Substitutions in a nanobody against a TIGR00153 family protein

The target was a TIGR00153 family protein from Bacillota, with this sequence: MARVKDSYYFETFVECADYSLQAAKLLKEIMTDYDSTMIGENTKKIHFIEHQGDQVKHNLTKVLARAFITPFDREDIAELSQKIDTMTDSIESVGMRLYTNNIKKIRPDALPVISLLINAVEDVKTLLKEMPNFKRNTAFKDLIIRVNSVEEEADKLFIENMHRLSVEESDPMNVLMWRDIYNALERSVDACEYVADTVEMVVLKNS

The starting nanobody, numbered sequentially rather than by an antibody scheme, was: DVQLVESGGGLVQPGGSLRLSCAASESIFSDSLMAWYRQGPGEQRELVAVISVDGVPSYADSVKGRFTISRDNAKNMVYLLMSNLRPEDTAVYYCNRVASRPWGQGTQVTVSS

In silico complex, binder last:
Amino acid sequence: MARVKDSYYFETFVECADYSLQAAKLLKEIMTDYDSTMIGENTKKIHFIEHQGDQVKHNLTKVLARAFITPFDREDIAELSQKIDTMTDSIESVGMRLYTNNIKKIRPDALPVISLLINAVEDVKTLLKEMPNFKRNTAFKDLIIRVNSVEEEADKLFIENMHRLSVEESDPMNVLMWRDIYNALERSVDACEYVADTVEMVVLKNS
Amino acid sequence: DVQLVESGGGLVQPGGSLRLSCAASESIFSDSLMAWYRQGPGEQRELVAVISVDGVPSYADSVKGRFTISRDNAKNMVYLLMSNLRPEDTAVYYCNRVASRPWGQGTQVTVSS
């Protein structure tokens, strides 16, 4: 059995986060050039990307089960890989809810939130790239702060968007449907923060 | 306003190879995830391969290991290198942004013994 290098685990985290980034970028394309007749097909395309991440995570799980030596606690490796998978699943859920709510038109105030989500995923991917080198610099801490700052801005937009929805939208069904979309977007940004929190905990345990 | 031309199809024997090309008249593809789709006789259109803005590929399980998608953003080109072709790969192949319906004429690939 060939021995797996420590770099495999870190490279795999980054690869999984890259699929999250691809999913978020596709979601932005779908929402920007929105065609409600295509949303069913487009959710399958987001799932196509999510499936790639699932396959990569599945392989990591198999390698982890057979490994004698790991770069840090096996339980933490499994937890981090699961949190990254949840980040991708959360992004996919936004697209799925556009379909299940039969959304006909995208509210313009959702687009800045998807842009913040892309920024958060990019920062998480960068944070994961820097995990092996965390001991030597304050830049790592700055990356954590950046993810938290994006989450704070997303919280502000969420509150503003929910209030605006209640003021502007007179059809209660449209309010319910868009509350569902705004909540799904908020959960996706939260999932990015949860990955960053997990990385921070791993780093603290191994300092 | 954006023209999309698929090319490179043809008749090939099982086990053969073809290289499909997708040319765009503008640089609109450089910021988008691009895809190849195919539609076989009497079948629904299916997603075959996706390539990210940064060149990271994804493949349908049915073609993984046999097909390679690539892009050249400077030339506004996307490619699909198909190897070890099977009769089941017979279809009209289309390219477009992932979020869009294919609107090109497509290119016919026929794999026949």
């Amino acid at each position: 059995m060939a021995r797996v290098k420590d770099s495999y685990y870190f490279e795999t985290f980054v690869e999984c986060a890259d699929y999250s980034l691809q999913a978020a970028k596709l979601l932005k394309e779908i929402m920007t050039d929105y065609d409600s007749t295509m949303i069913g097909e487009n959710t399958k395309k987001i799932h196509f990307i999510e499936h790639q991440g699932d396959q990569v995570k599945h392989n990591l799980t198999k390698v982890l089960a057979r490994a004698f030596i790991t770069p840090f606690d096996r339980e933490d490796i499994a937890e981090l890989s699961q949190k990254i998978d949840t980040m991708t699943d959360s992004i996919e859920s936004v697209g799925m809810r556009l379909y299940t709510n039969n959304i006909k038109k995208i509210r313009p105030d959702a687009l800045p939130v998807i842009s913040l989500l892309i920024n958060a995923v990019e920062d998480v991917k960068t944070l994961l790239k820097e995990m092996p080198n965390f001991k030597r610099n304050t830049a790592f801490k700055d990356l954590i702060i950046r993810v938290n700052s994006v989450e704070e801005e997303a919280d502000k937009l969420f509150i503003e968007n929910m209030h605006r929805l209640s003021v502007e939208e007179s059809d209660p069904m449209n309010v319910l449907m868009w509350r569902d979309i705004y909540n799904a977007l908020e959960r996706s940004v939260d999932a990015c923060e949860y990955v960053a929190d997990t990385v921070e905990m791993v780093v603290l345990k191994n300092s | 306003d954006v023209q999309l031309v698929e090319s490179g199809g043809g008749l090939v024997q099982p086990g053969g190879s073809l290289r499909l090309s997708c040319a765009a008249s503008e640089s609109i593809f450089s910021d988008s995830l691009m895809a190849w789709y195919r539609q076989g006789p009497g079948e629904q259109r299916e997603l075959v391969a996706v390539i990210s803005v940064d060149g990271v590929p994804s493949y349908a399980d049915s073609v993984k290991g046999r097909f390679t998608i690539s892009r050249d953003n400077a030339k506004n080109m996307v490619y699909l290198l198909m190897s070890n072709l099977r009769p089941e790969d017979t279809a009209v192949y289309y390219c477009n942004r992932v979020a869009s319906r294919p609107w090109g004429q497509g290119t016919q690939v026929t794999v026949s013994s």

All structures and changes in binding described here were computed, not measured.

The first step put lysines into the binder's CDR1 and CDR3, L33K and A99K, and the predicted outcome was a large loss of engagement. L33 had rested against target Q22, and A99 against target E29 and I30. The variant could not be placed reliably, so although both sites may prefer a nonpolar side chain, neither lysine could be blamed alone.

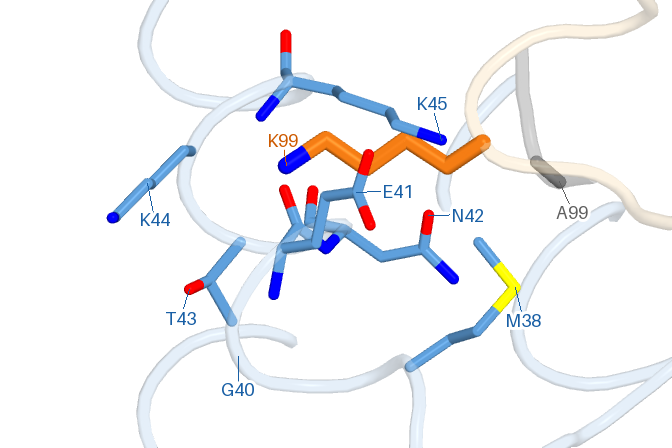
A99K laid onto the earlier pose near target M38, E41 and K45, with the old side chain gray, the new one orange and target residues blue. Throughout, dashed lines are the polar contacts of just the one model drawn; the text goes by what most predictions agree on, which may be fewer bonds.

With S58F in CDR2, the modelled grip was far looser than before. The serine had sat against target F48 and Q52, whereas the phenylalanine met K44, K45 and F48, with the binder in a different pose. The ring was probably too large for the original arrangement.

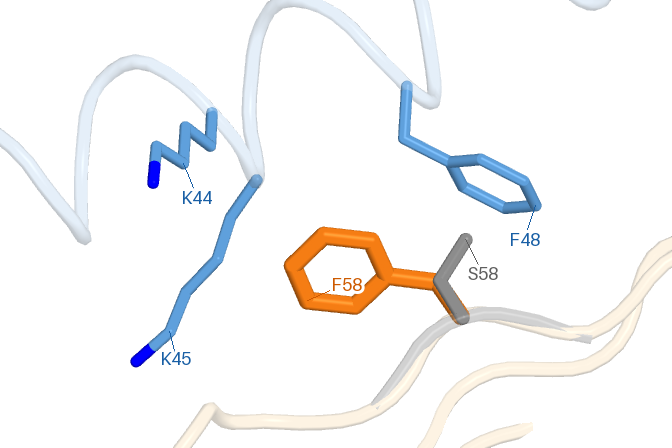
S58F beside target K44, K45 and F48, with the old binder laid onto the new pose.

With S100E installed in CDR3, the nanobody was predicted to be a far inferior binder. S100 had only grazed target M38 and K45, yet replacing it left no dependable pose. A carboxylate may be unwelcome so near the target's acidic E29 and D33. The starting design remained the current lead.

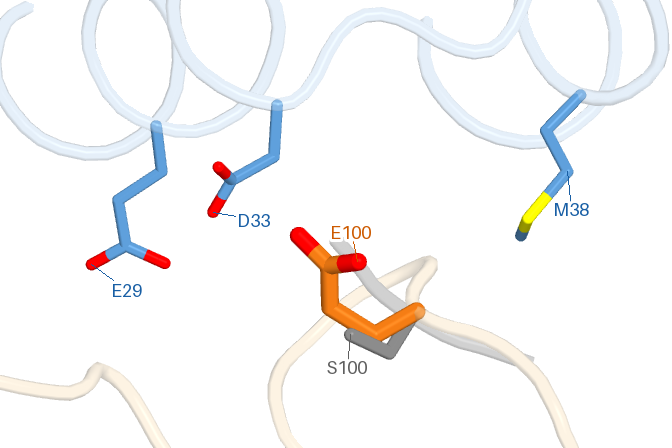
S100E laid onto the earlier pose near target E29, D33 and M38.

The variant combining S32R and Y59L was expected to bind more avidly than the current lead. In CDR1, S32 had scarcely reached target E29, but the long, positive arginine lay against it and formed a salt bridge with D33. In CDR2, position 59 kept its backbone hydrogen bond to target Q52. Its neighbors gained contacts: binder P57 made a backbone hydrogen bond to target Y19, A60 met F48, and D61 hydrogen-bonded to H51. Either substitution could have contributed, and both were carried forward.

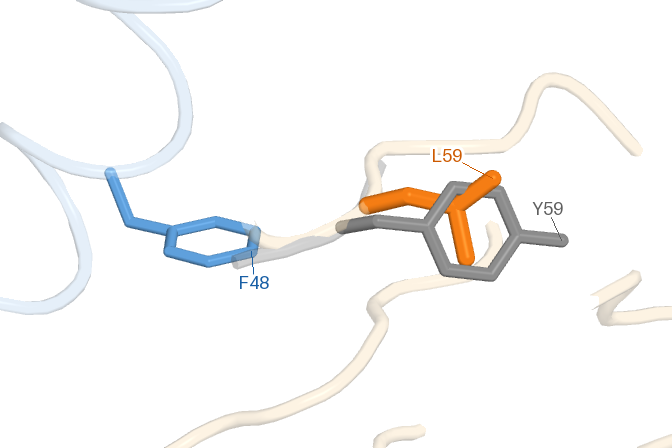
Y59L beside target F48.

Next came R32Y with L33S, which the model said greatly weakened the interface. In the current lead, binder L33 nestled against target Q22, K25 and L26, with a backbone hydrogen bond to E29. Serine offers little of that nonpolar surface, and tyrosine lacks the charge to pair with target D33. No trustworthy pose emerged to separate the two effects.

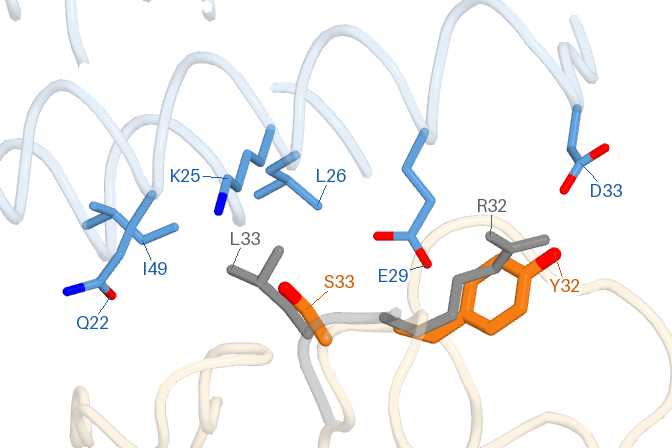
L33S and R32Y with target Q22, K25, L26, E29, D33 and I49.

Pairing R32Y with S58V brought a large predicted loss of engagement. The tyrosine still touched target E29, but the salt bridge to D33 was gone. The valine added target Y19 to the serine's contacts with F48 and Q52, while the flanking binder residues P57 and L59 lost their backbone hydrogen bonds to Y19 and Q52. As with phenylalanine, extra bulk at 58 may have displaced this stretch, though the valine was not tested alone.

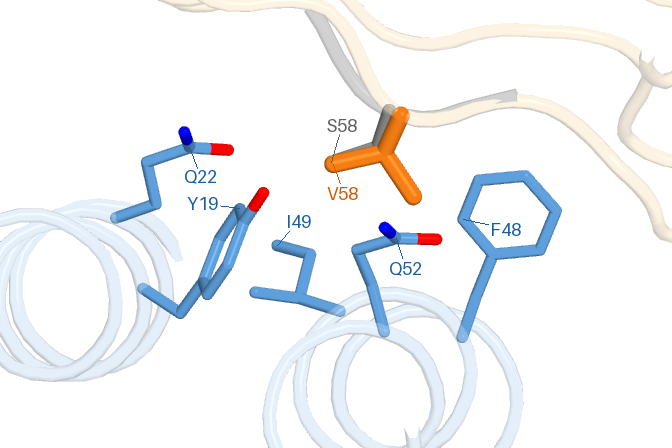
S58V among target Y19, Q22, F48, I49 and Q52.

The computed grip of the L33D and L59Y variant was much looser than that of the current lead. The binder moved to another pose, where its new aspartate paired with target K205 but lay near the like charge of D76, and Y59 just brushed L204. A carboxylate plausibly suited the leucine's old site poorly, given the nonpolar L26 and acidic E29 there.

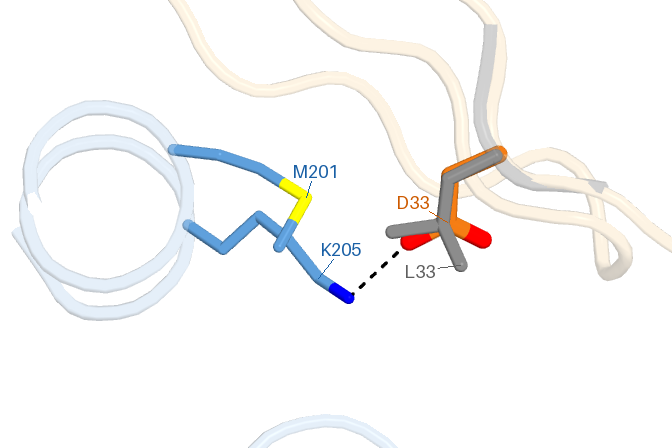
L33D near target M201 and K205, with the old binder laid onto the new pose.

With L59I and R101Y installed, the nanobody was modelled as a roughly equivalent binder. Isoleucine preserved the backbone hydrogen bond to target Q52. In CDR3, R101 had lain against target M38 and formed a salt bridge with E41, while the tyrosine found no lasting partner. Binder R32, L33 and Y37 also lost contacts, and S52 gained a hydrogen bond to target D18. These changes did not readily explain the even result, but R101 appeared dispensable in this combination. Neither substitution was kept.

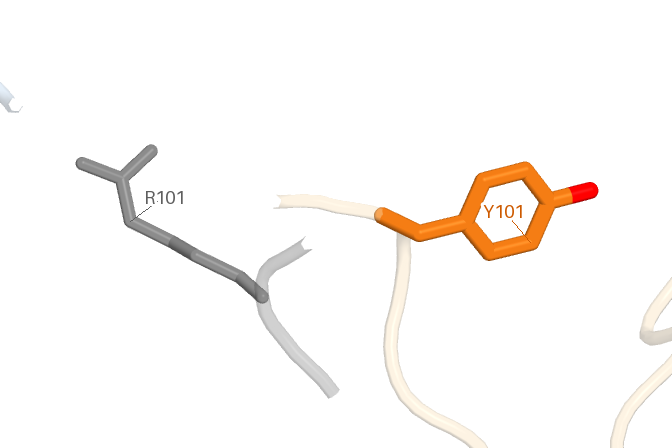
R101Y, with the old binder laid onto the new pose and no target residue close enough to draw.

The R32H and L59Y variant was predicted to bind less avidly than the current lead. Histidine, shorter and mostly neutral, stayed against target E29 without bridging to D33. The restored tyrosine made the same backbone hydrogen bond to target Q52 as leucine. This step largely undid the earlier successful pair, again without showing which position mattered more.

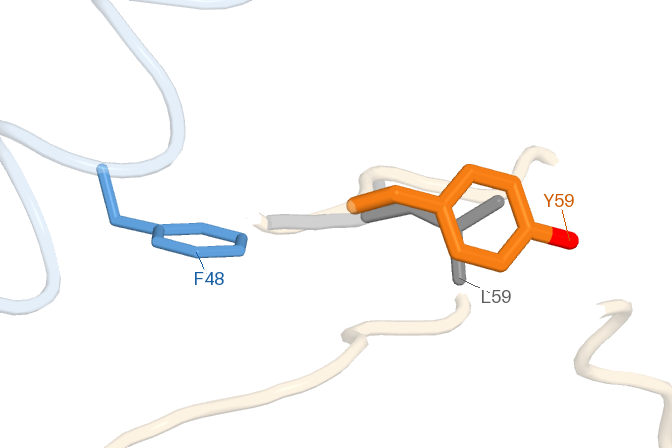
L59Y next to target F48.

For R32M with S52V, the model gave a much weaker interface. Methionine held neither of the arginine's partners, target E29 and D33, while the valine in CDR2 touched target Q22 as serine had. Binder V56 gained a backbone hydrogen bond to target D18 and R97 a salt bridge to E29, but R101 lost its bridge to E41. Valine may have crowded a polar spot, although the contacts did not settle the cause.

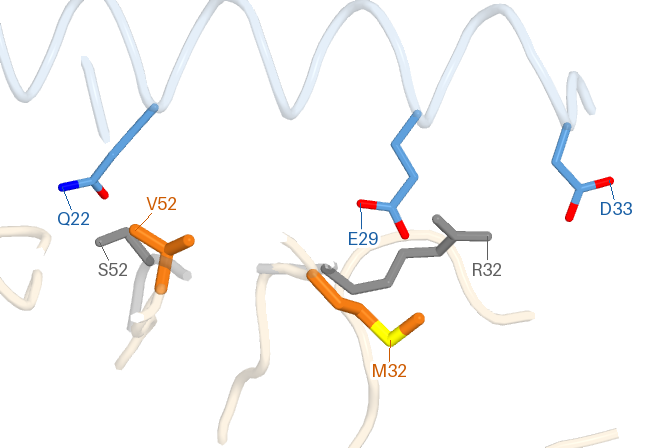
S52V and R32M with target Q22, E29 and D33.

The predicted outcome of R32I with S100G was essentially no change in engagement. Isoleucine also let go of target E29 and D33. Glycine gave up the backbone hydrogen bond that S100 now made to target K45, but binder A99 supplied one instead, and S52 bonded to target D18. Binder L33 lost target K25, and R101 lost M38 and E41. The R32 salt bridge was therefore not indispensable, perhaps because glycine allowed compensating adjustments in CDR3. The current lead stood.

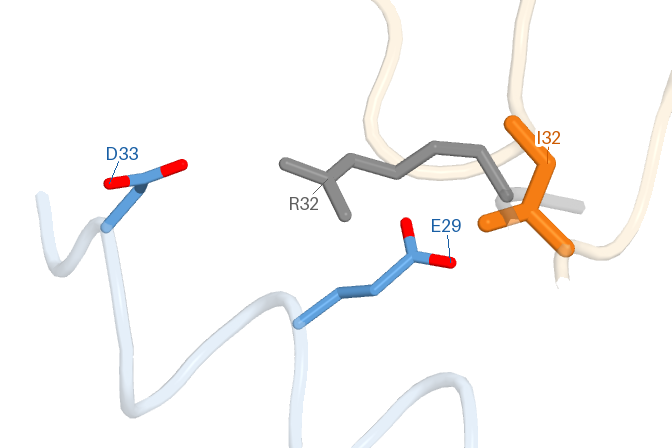
R32I near target E29 and D33.

With P57M alone in CDR2, the predicted grip was tighter than before. Both residues made a backbone hydrogen bond to target Y19, and no new contact accounted for the gain. Removing the proline ring may have let the backbone settle more comfortably against the target helix. This variant became the current lead.

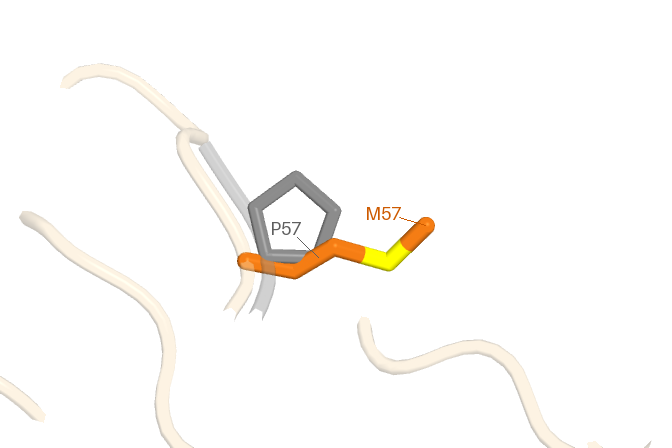
P57M, with no target residue close enough to draw.

Once L33F and L59Y were installed, the nanobody was computed to be an inferior binder. Phenylalanine kept the leucine's contacts and also reached target I49, and position 59 still bonded to target Q52. Binder S52 gained a hydrogen bond to target Q22, but V56 lost D18 and R101 lost its bridge to E41. The larger ring may have nudged the binder out of place, or the tyrosine may have been responsible.

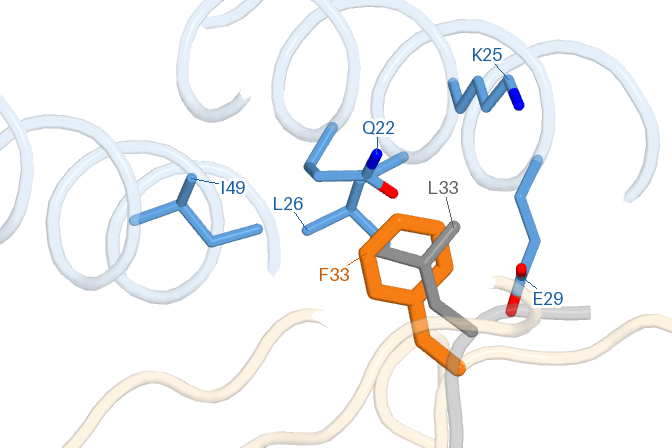
L33F among target Q22, K25, L26, E29 and I49.

The L33V and L59F variant was expected to bind far less avidly than the current lead. No reliable pose was found, so neither the contacts of L33 around target L26 nor the bond from position 59 to target Q52 could be followed. Valine may have been too short for its site, but the aromatic ring at 59 confounded that reading.

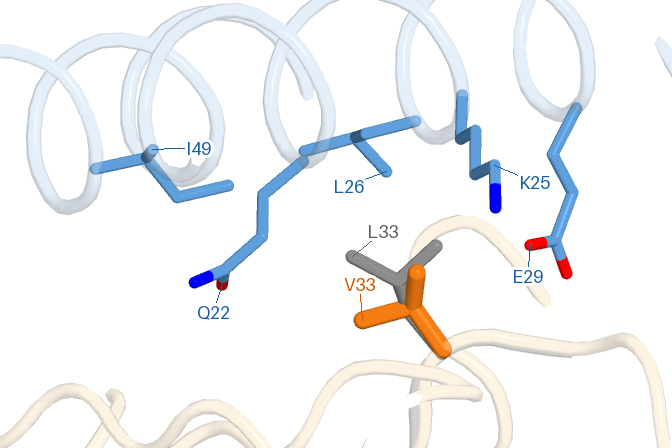
L33V with target Q22, K25, L26, E29 and I49.

Tested alone, L33I greatly weakened the modelled interface. Isoleucine retained target K25, L26 and the backbone hydrogen bond to E29, but no longer touched Q22. Binder R32 also slipped off E29, and R101 lost its salt bridge with E41. Since these isomers differ only in where they branch, the site apparently selected for shape as well as hydrophobicity.

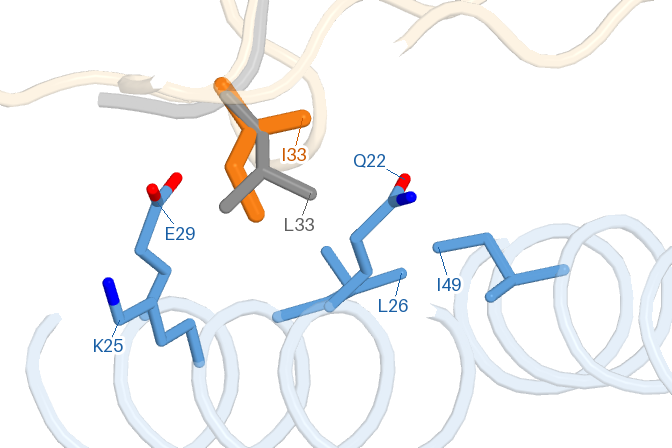
L33I with target Q22, K25, L26, E29 and I49.

For D54E with V56I, both in CDR2, the predicted outcome was improved engagement. The aspartate had hardly reached target K25, whereas glutamate, one methylene longer, formed a salt bridge with it. Isoleucine kept the valine's contacts with target D18 and Y19 and its backbone hydrogen bond to Q22, while binder S52 drew away from Q22. The new bridge was a plausible explanation, though the substitutions were not separated, and both were kept.

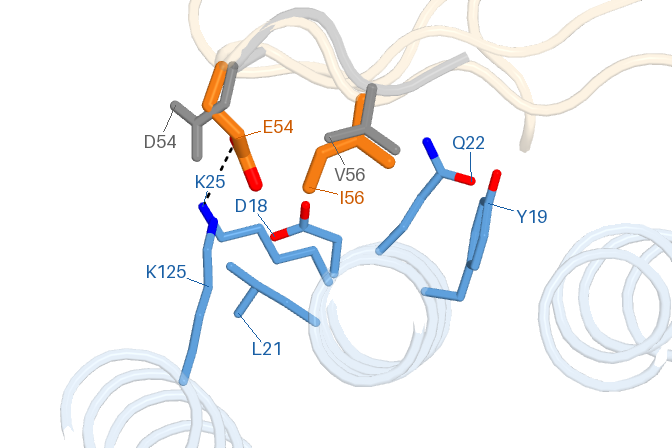
V56I and D54E near target D18, Y19, L21, Q22, K25 and K125.

The best design overall carried S32R, D54E, V56I, P57M and Y59L. It had a confidently modelled interface and was predicted to bind far better than the start.

Its sequence was: DVQLVESGGGLVQPGGSLRLSCAASESIFSDRLMAWYRQGPGEQRELVAVISVEGIMSLADSVKGRFTISRDNAKNMVYLLMSNLRPEDTAVYYCNRVASRPWGQGTQVTVSS

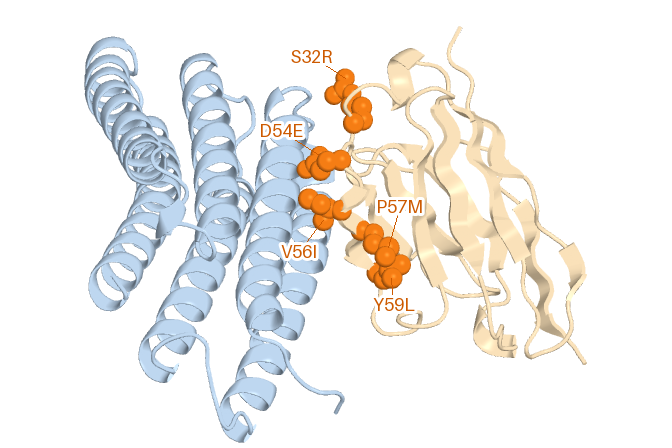
The final complex, with the target pale blue, the binder pale orange and the side chains that differ from the start as orange spheres.

For this target, the predictions favored leucine at binder position 33, against target Q22, K25 and L26; every variant that replaced it fared worse. They favored a small serine at 58 beside target F48 and Q52, methionine over proline at 57, and an aliphatic residue at 59, with the backbone of 56, 57 and 59 hydrogen-bonded to target Q22, Y19 and Q52. Binder L47, V50 and A60 covered target F48, Y37 and V98 held K45, and D61 and K64 bonded around H51, Q52 and Q55, though none of these was varied.

Long charged side chains appeared useful where they reached an opposite charge, as with binder R32 to target D33 and E54 to target K25. Each arrived with a second substitution, however, and both R32 and R101 could be replaced in particular combinations without predicted cost. The predictions argued against a changed shape at 33, bulk at 58 and glutamate at 100, and less firmly against aromatic residues at 32 and 59, lysine at 99 and valine at 52, which were only introduced in pairs.